# Designing a minibinder for a Vulcanisaeta SpoVT-AbrB domain protein

The target was a SpoVT-AbrB domain-containing protein from Vulcanisaeta: MGGRGAPIMVTGLPYRAKVYISNQVLVPASLVKALGIENAEYADVILRHGGTTIELRRVRLLGNRLAASRRFTIPREVREAYGIKPGDEVEIINIEPLNPQPQNAPSNTWDGQ

The starting minibinder was: PSEEERAFAREALRYLQLPDSSDEERERAFMERFARLKGIRYDENEDNDGLWEAMFDWLHEVL

Structure prediction before any mutation:
């Protein structure tokens, strides 16, 4: 009995992804590893939807250690502007990670009172 | 889908839509519950990428 729960086995861009009911796109674990973005917290993403190229700036890559996949939400203003709905497909053209992930984050506080 | 499945799916969706939904404990709980509903053995120390990815497809089908 096989075939259930098999991981997505994509290792390159462009990647055709589903827009999930949460209005999120999932970057499969295999792609996250191939792109080396396991520790990225934010990224610039270029999507294509219906032949239109869409740039998302500084989207948050959500995830944790339990699974290597990451996900990001398509912002509401983008969804409204380009007619992106759950169930659609979008093509991820590029993911560019922003800001290095701190391993030993600086402790200089900005919590000025 | 059963009412139990729909209730779980709605709970998971509410979590996923939170702006900072990267809570390891809650996500582990969702994976354990999803595995149980599907008769799949959950083991945190194994590769669970497929399980997590399948849950998203399942939510889309149930809701």
């Amino acid at each position: 009995m096989g075939g259930r729960g098999a991981p997505i086995m994509v290792t390159g861009l462009p990647y055709r992804a589903k827009v999930y009911i949460s209005n999120q796109v999932l970057v499969p674990a295999s792609l996250v590893k191939a792109l080396g973005i396991e520790n990225a917290e934010y990224a610039d993403v270029i999507l294509r939807h219906g032949g239109t190229t869409i740039e998302l700036r500084r989207v948050r890559l959500l995830g944790n250690r339990l699974a290597a996949s990451r996900r990001f939400t398509i912002p509401r203003e983008v969804r409204e502007a380009y007619g992106i709905k759950p169930g659609d497909e979008v093509e991820i053209i590029n993911i560019e990670p922003l800001n290095p992930q701190p391993q030993n984050a600086p402790s200089n506080t900005w919590d000025g009172q | 889908p059963s009412e139990e499945e729909r209730a779980f799916a709605r709970e998971a969706l509410r979590y996923l839509q939170l702006p900072d939904s990267s809570d390891e404990e809650r996500e582990r709980a969702f994976m354990e519950r999803f595995a149980r509903l599907k008769g799949i053995r959950y083991d945190e120390n194994e590769d669970n990428d497929g399980l997590w990815e399948a849950m998203f497809d399942w939510l889309h089908e149930v809701l």

All structures and binding effects described here came from computational prediction, not from experiments.

Step 1. The first substitution was I40L, in a binder loop where the isoleucine rested against target R4. Computed binding went down, and the starting design remained the baseline. Leucine only grazed R4, suggesting that side-chain branching mattered even with size and hydrophobicity unchanged.

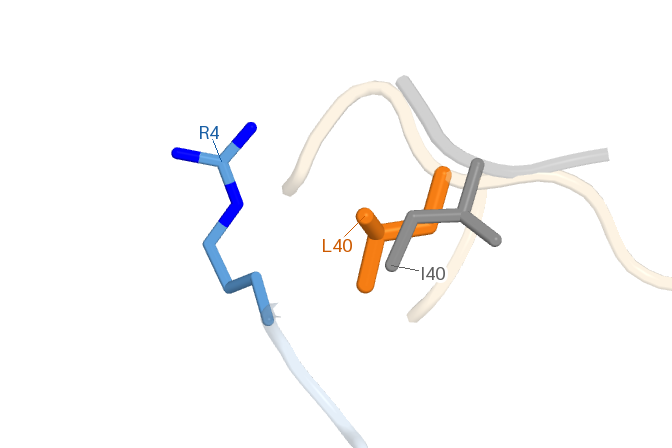
I40L beside target R4, with the old side chain in gray, the new one in orange and the target in blue. The close-ups each come from a single predicted structure, whose polar contacts are dashed; the description keeps to bonds found in a majority of the models.

Step 2. E27D, G39F and D49E came together. In helix 2, E27 bonded to target N64 and R71, while loop residue G39 had no steady contact. In helix 3, D49 engaged target A29, K33 and the A68 backbone. The calculation disfavored the set. E49 hydrogen-bonded to target S69 and F39 found no partner. The shorter D27 lost its hydrogen bond and salt bridge, a plausible cause, though packing on target L66 and L26 also diminished.

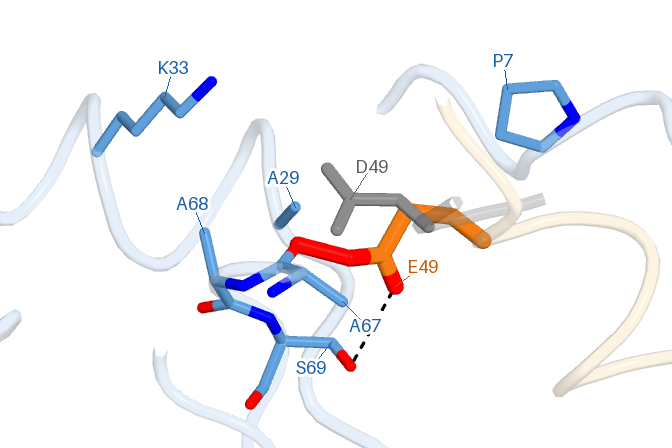
D49E with target A29, K33, A68 and S69.

Step 3. R28H, E44L and H60K altered a helix 2 residue lying against target L66, a loop residue skimming L66, and a helix 3 histidine touching target P86 and bonding to the I21 backbone. The combination was predicted to be highly damaging. No reliable bound structure emerged, so contacts could not reveal the cause.

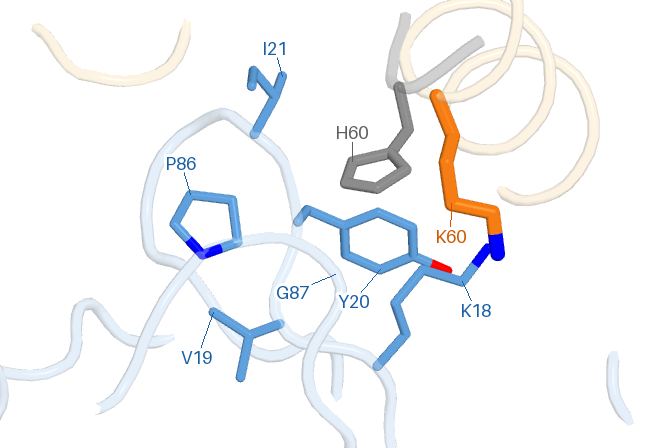
H60K, laid onto the earlier design's pose, near target I21 and P86.

Step 4. D20E was paired with E53A. Loop residue D20 brushed target R60 and L62, while E53, in helix 3, packed against target I8 and L26 and bonded to the I8 and A29 backbones. Computed binding fell sharply. The binder shifted, with A53 scarcely reaching the target and E20 still peripheral. Removing the glutamate's reach and hydrogen bonds was the likelier cause.

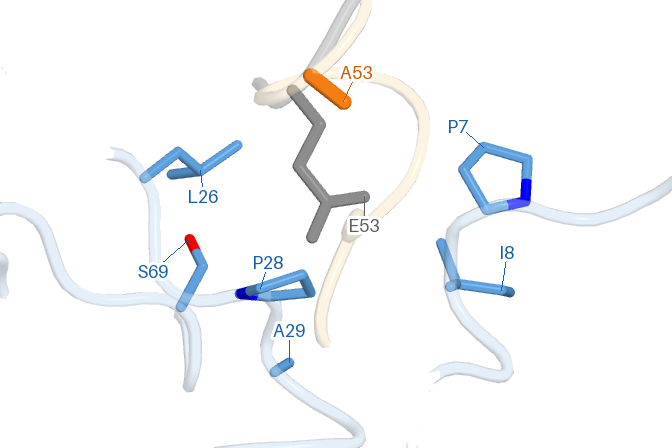
E53A with target I8, L26 and A29.

Step 5. S22L and E27K replaced a loop serine bonded to the target G63 backbone and the glutamate that held target N64 and R71. The calculation strongly disfavored the pair and gave no dependable pose. A lysine facing R71 could have turned attraction into repulsion, although leucine also removed a hydrogen-bonding hydroxyl.

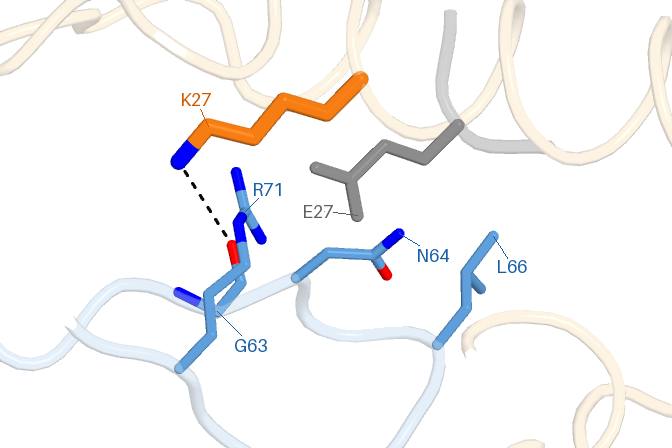
E27K near target N64 and R71.

Step 6. D49E returned with F56Q, both in helix 3. D49 contacted target A29, K33 and A68, and F56 lay against target Y20, L26 and R71. Computed binding went up, making this the new baseline. In a shifted pose, E49 packed against target L26, P28 and S69 and bonded to the A29 backbone. Q56 kept Y20 and added hydrogen bonds to target S22, while binder W52 settled against Y20, L26 and R71. The tryptophan apparently took over the phenylalanine's packing role, with glutamine adding polar contacts.

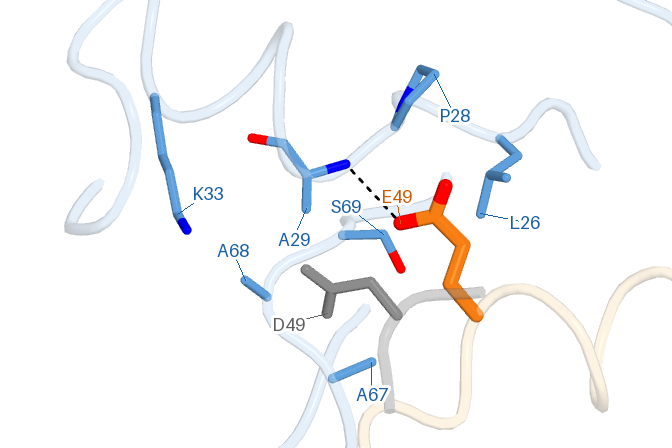
D49E with target L26, P28, A29 and S69.

Step 7. E44P changed the loop residue skimming target L66, while E49D and Q56F restored the original residues facing target L26 and S22, respectively. The effect was predicted to be strongly deleterious. D49 no longer reached L26, F56 could not bond to S22, and binder W52 left target Y20 and R71. This supported the value of the E49 and Q56 pair, though proline may have contributed.

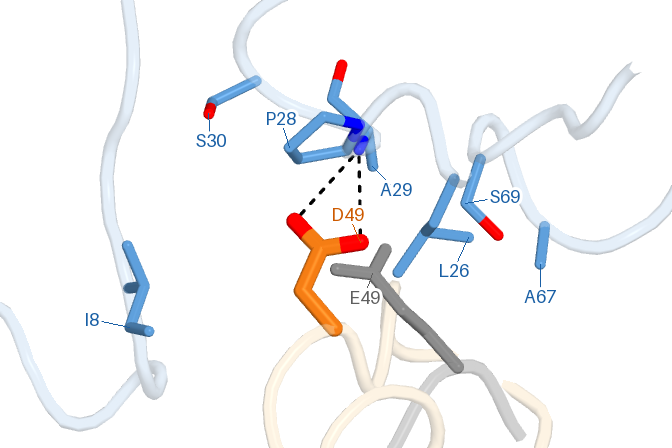
E49D with target L26, P28, A29 and S69.

Step 8. L13M and S22H changed a helix 1 leucine nestled against target I21 and S22, and the loop serine now only loosely touching the target around G63. Computed binding dropped steeply. H22 bonded to the G63 backbone, but M13 kept only I21. Binder Q17 also lost target S22, and E24 its salt bridge to target R65. Those losses may have outweighed the new contacts.

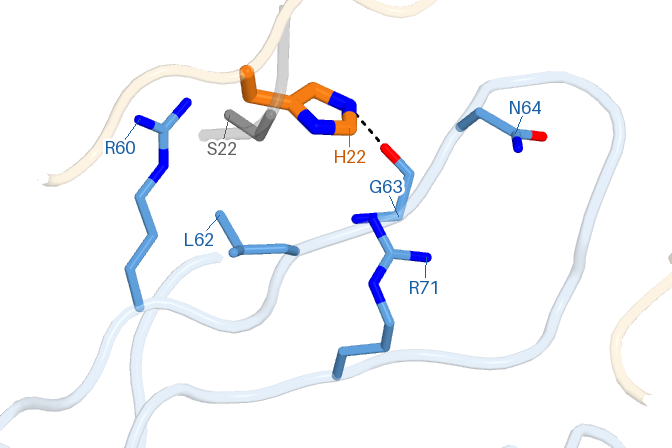
S22H with target L62, G63 and N64.

Step 9. E24F accompanied Q56E. In helix 2, E24 lay along target N64, R65 and L66, pairing with R65's charge, while Q56 engaged target Y20 and S22. The pair was predicted to be very damaging. F24 retained only N64, and the pose shifted, pulling binder W52 off target Y20 and L26. E56 kept glutamine's contacts, which pointed toward position 24 without excluding a cost from the new charge.

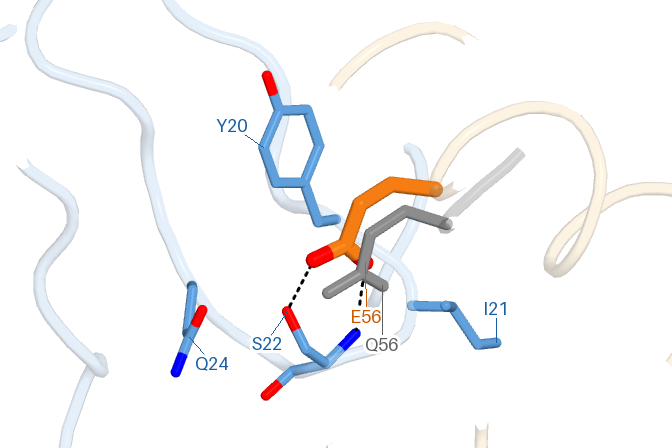
Q56E with target Y20 and S22.

Step 10. W52F changed the helix 3 tryptophan spanning target Y20, Q24, L26 and R71. The calculation disfavored it. Phenylalanine held Y20 and R71 but lost Q24 and L26, and binder E53 also left L26. A single ring was probably too small to cover this stretch of target strands.

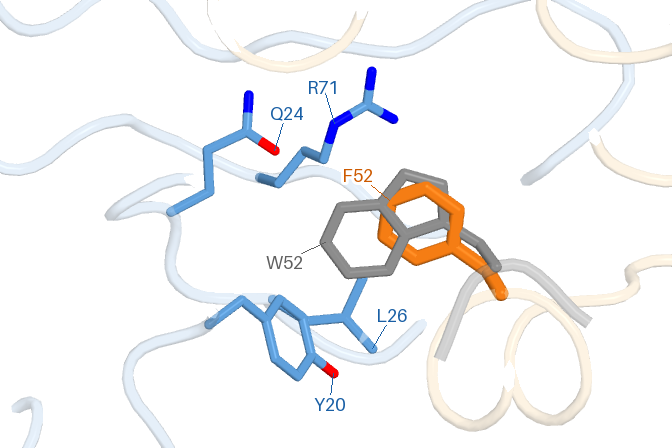
W52F with target Y20, Q24, L26 and R71.

Step 11. E24L, D47N and D57N replaced acidic residues. E24 formed a salt bridge with target R65, D57 in helix 3 formed one with target K18, and loop residue D47 touched target A67. Computed binding went far down, leaving no trustworthy pose. Removing so much negative charge opposite basic residues was a reasonable suspect, but no substitution could be singled out.

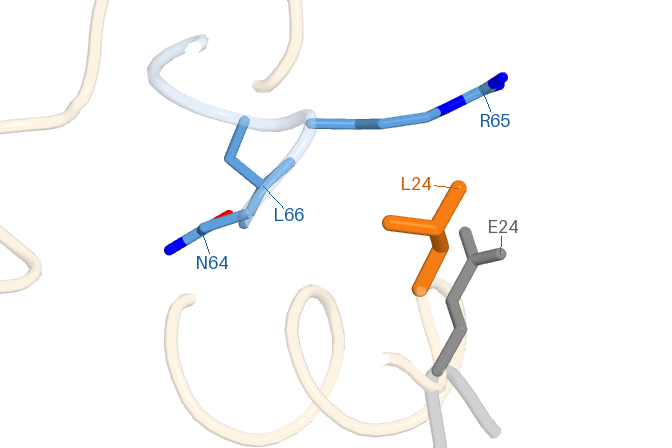
E24L near target N64, R65 and L66.

Step 12. L16N, S22T and H60K came next. L16, in helix 1, grazed target S22 and Q24, binder S22 sat loosely near target L62, and H60 rested on target I21 and P86. The set was strongly disfavored by the calculation. N16's backbone bonded to Q24 and T22 met L62, but K60 lost P86, the pose moved, and E24's salt bridge disappeared. A flexible lysine may have been a poor substitute for histidine's ring.

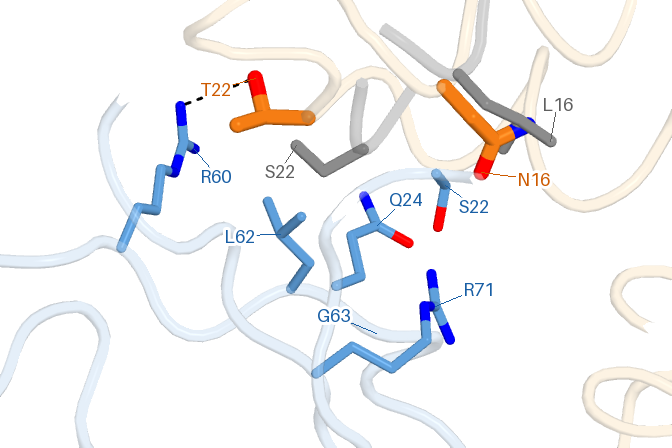
S22T and L16N with target S22, Q24 and L62.

Step 13. S21A, S22T and N45R all fell in loops. S21 hydrogen-bonded to target Q24 and R71, binder S22 made only glancing contacts, and N45 had no steady partner. Predicted to be beneficial, the trio joined the baseline. T22 packed against target R60, while A21 and R45 hardly touched the target. Binder D47 gained hydrogen bonds to target A68 and S69. Better seating of the loops may have offset the loss of S21's bonds and E24's salt bridge, but the credit could not be divided.

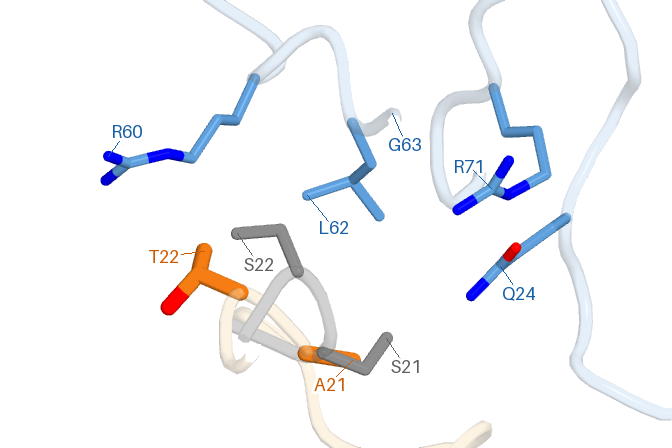
S22T and S21A with target Q24, R60, L62 and R71.

Step 14. Q17G, A21G and E49S each shortened a side chain. Q17, in helix 1, engaged target I21 and S22, A21 brushed target L62, and E49 spanned target L26, P28, A29 and S69. Computed binding declined sharply. G17 lost the bond to the I21 backbone, and S49 retained only L26. Lost reach probably hurt, and the glycines may also have loosened the binder.

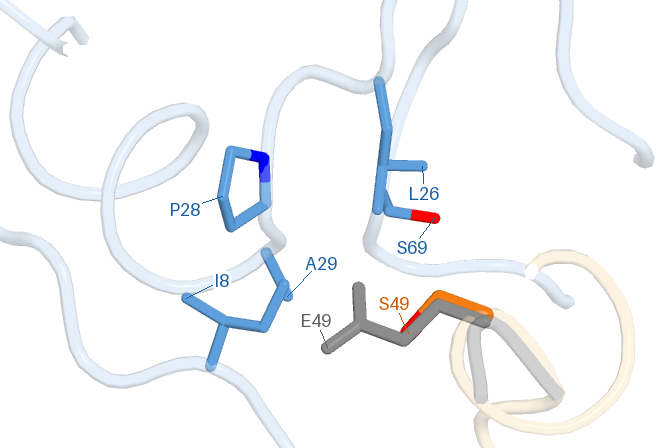
E49S with target L26, P28, A29 and S69.

Step 15. L18I and N48Y altered loop residues, the first just touching target T73 and the second lacking a steady contact. The pair was predicted to be deleterious. I18 lost touch, while Y48 packed against target N64 and A67. Binder D47 lost A67 and its bond to target A68, and L16 its bond to target Q24. The tyrosine may have gained contacts at its neighbor's expense.

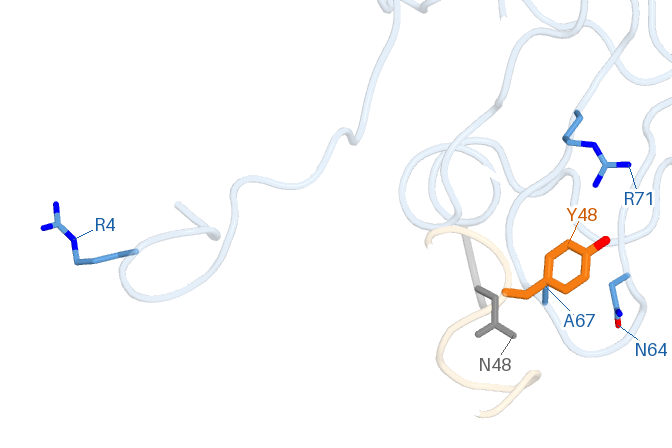
N48Y with target N64 and A67.

Step 16. H60W enlarged the ring lying against target I21 and P86. Computed binding went down substantially. Tryptophan touched the same residues, and binder D47 lost a bond to target S69. Those contacts did little to explain so large a drop, though the site may have suited histidine's compact, polar ring.

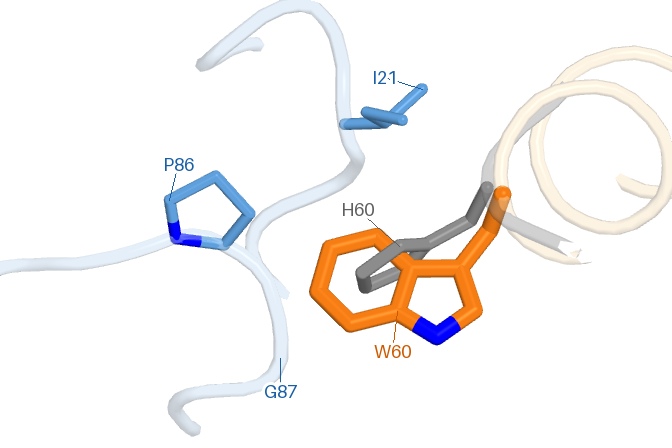
H60W with target I21, P86 and G87.

Step 17. L16F replaced the helix 1 leucine whose backbone bonded to target Q24. It was predicted to be neutral, and the baseline kept leucine. F16 gave up that bond and packed against target S22, which binder Q17 lost, an apparently even trade.

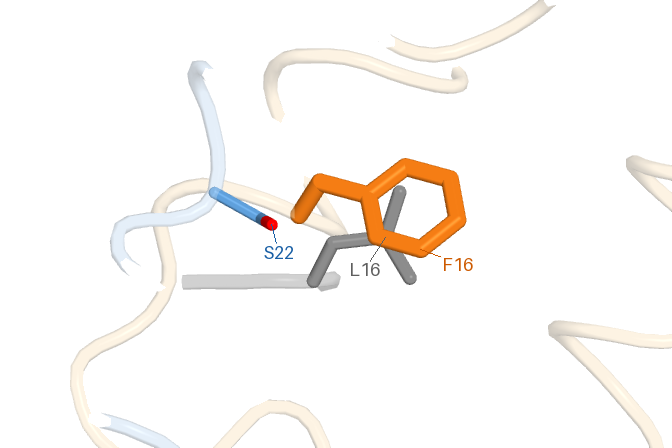
L16F beside target S22.

Step 18. L16F was combined with E24D and R41P. L16 had its backbone bond to target Q24, E24 now only skimmed target G63, N64 and R65, and loop residue R41 had no steady contact. The calculation heavily disfavored the set. F16 again met target S22, D24 fell short of R65, and P41 found no partner. Since L16F alone was tolerated, the shorter acid or proline's backbone constraint was probably responsible.

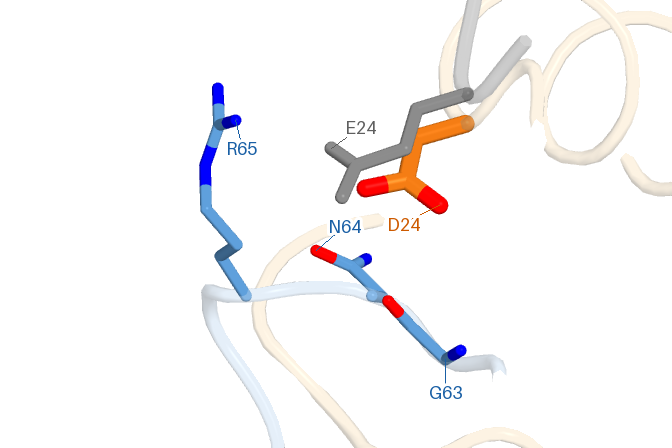
E24D with target G63, N64 and R65.

Step 19. R28I replaced a helix 2 arginine that by now had no steady target contact. The substitution was predicted to be advantageous and was kept. Isoleucine packed against target N64, R65 and L66. Binder M31 and E44 also closed onto L66 and E27 bonded to N64, although D47 lost its bonds to target S69. A compact hydrophobic side chain likely fitted this loop better than a positive charge near R65.

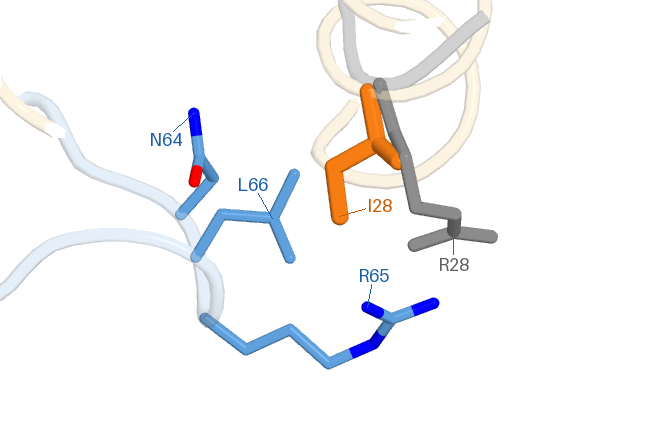
R28I with target N64, R65 and L66.

The best design carried S21A, S22T, R28I, N45R, D49E and F56Q, and its predicted binding was far better than at the start, with a confidently modelled interface.

Its sequence was: PSEEERAFAREALRYLQLPDATDEEREIAFMERFARLKGIRYDEREDNEGLWEAMQDWLHEVL

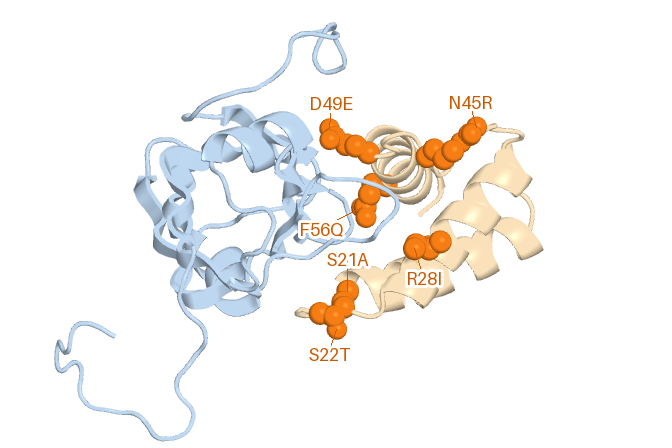
The final complex, with the target in pale blue, the binder in pale orange and side chains that differed from the start as orange spheres.

For this target, the predictions favored a broad aromatic at binder position 52, covering target Y20, Q24, L26 and R71, and a compact histidine at 60, against target I21 and P86. They favored isoleucine at 28, which joined binder M31 on target L66. Single substitutions supported the preferences at 28, 52 and 60.

Evidence elsewhere came from combined changes. The calculations favored long polar side chains along helix 3, with E49 reaching the target A29 backbone, E53 bonding to target Y20 and Q56 to target S22. Binder L13 and Q17 held target I21 and S22, and small T22 met target R60. Acidic E25, E27 and D57 faced target R65, R71 and K18, respectively, with E24 also lying along R65.

The predictions argued against shrinking W52 or enlarging H60 and, less directly, against shortening the interface glutamates or removing acidic groups opposite basic target residues. Added bulk was not reliably favored, even when it made new contacts.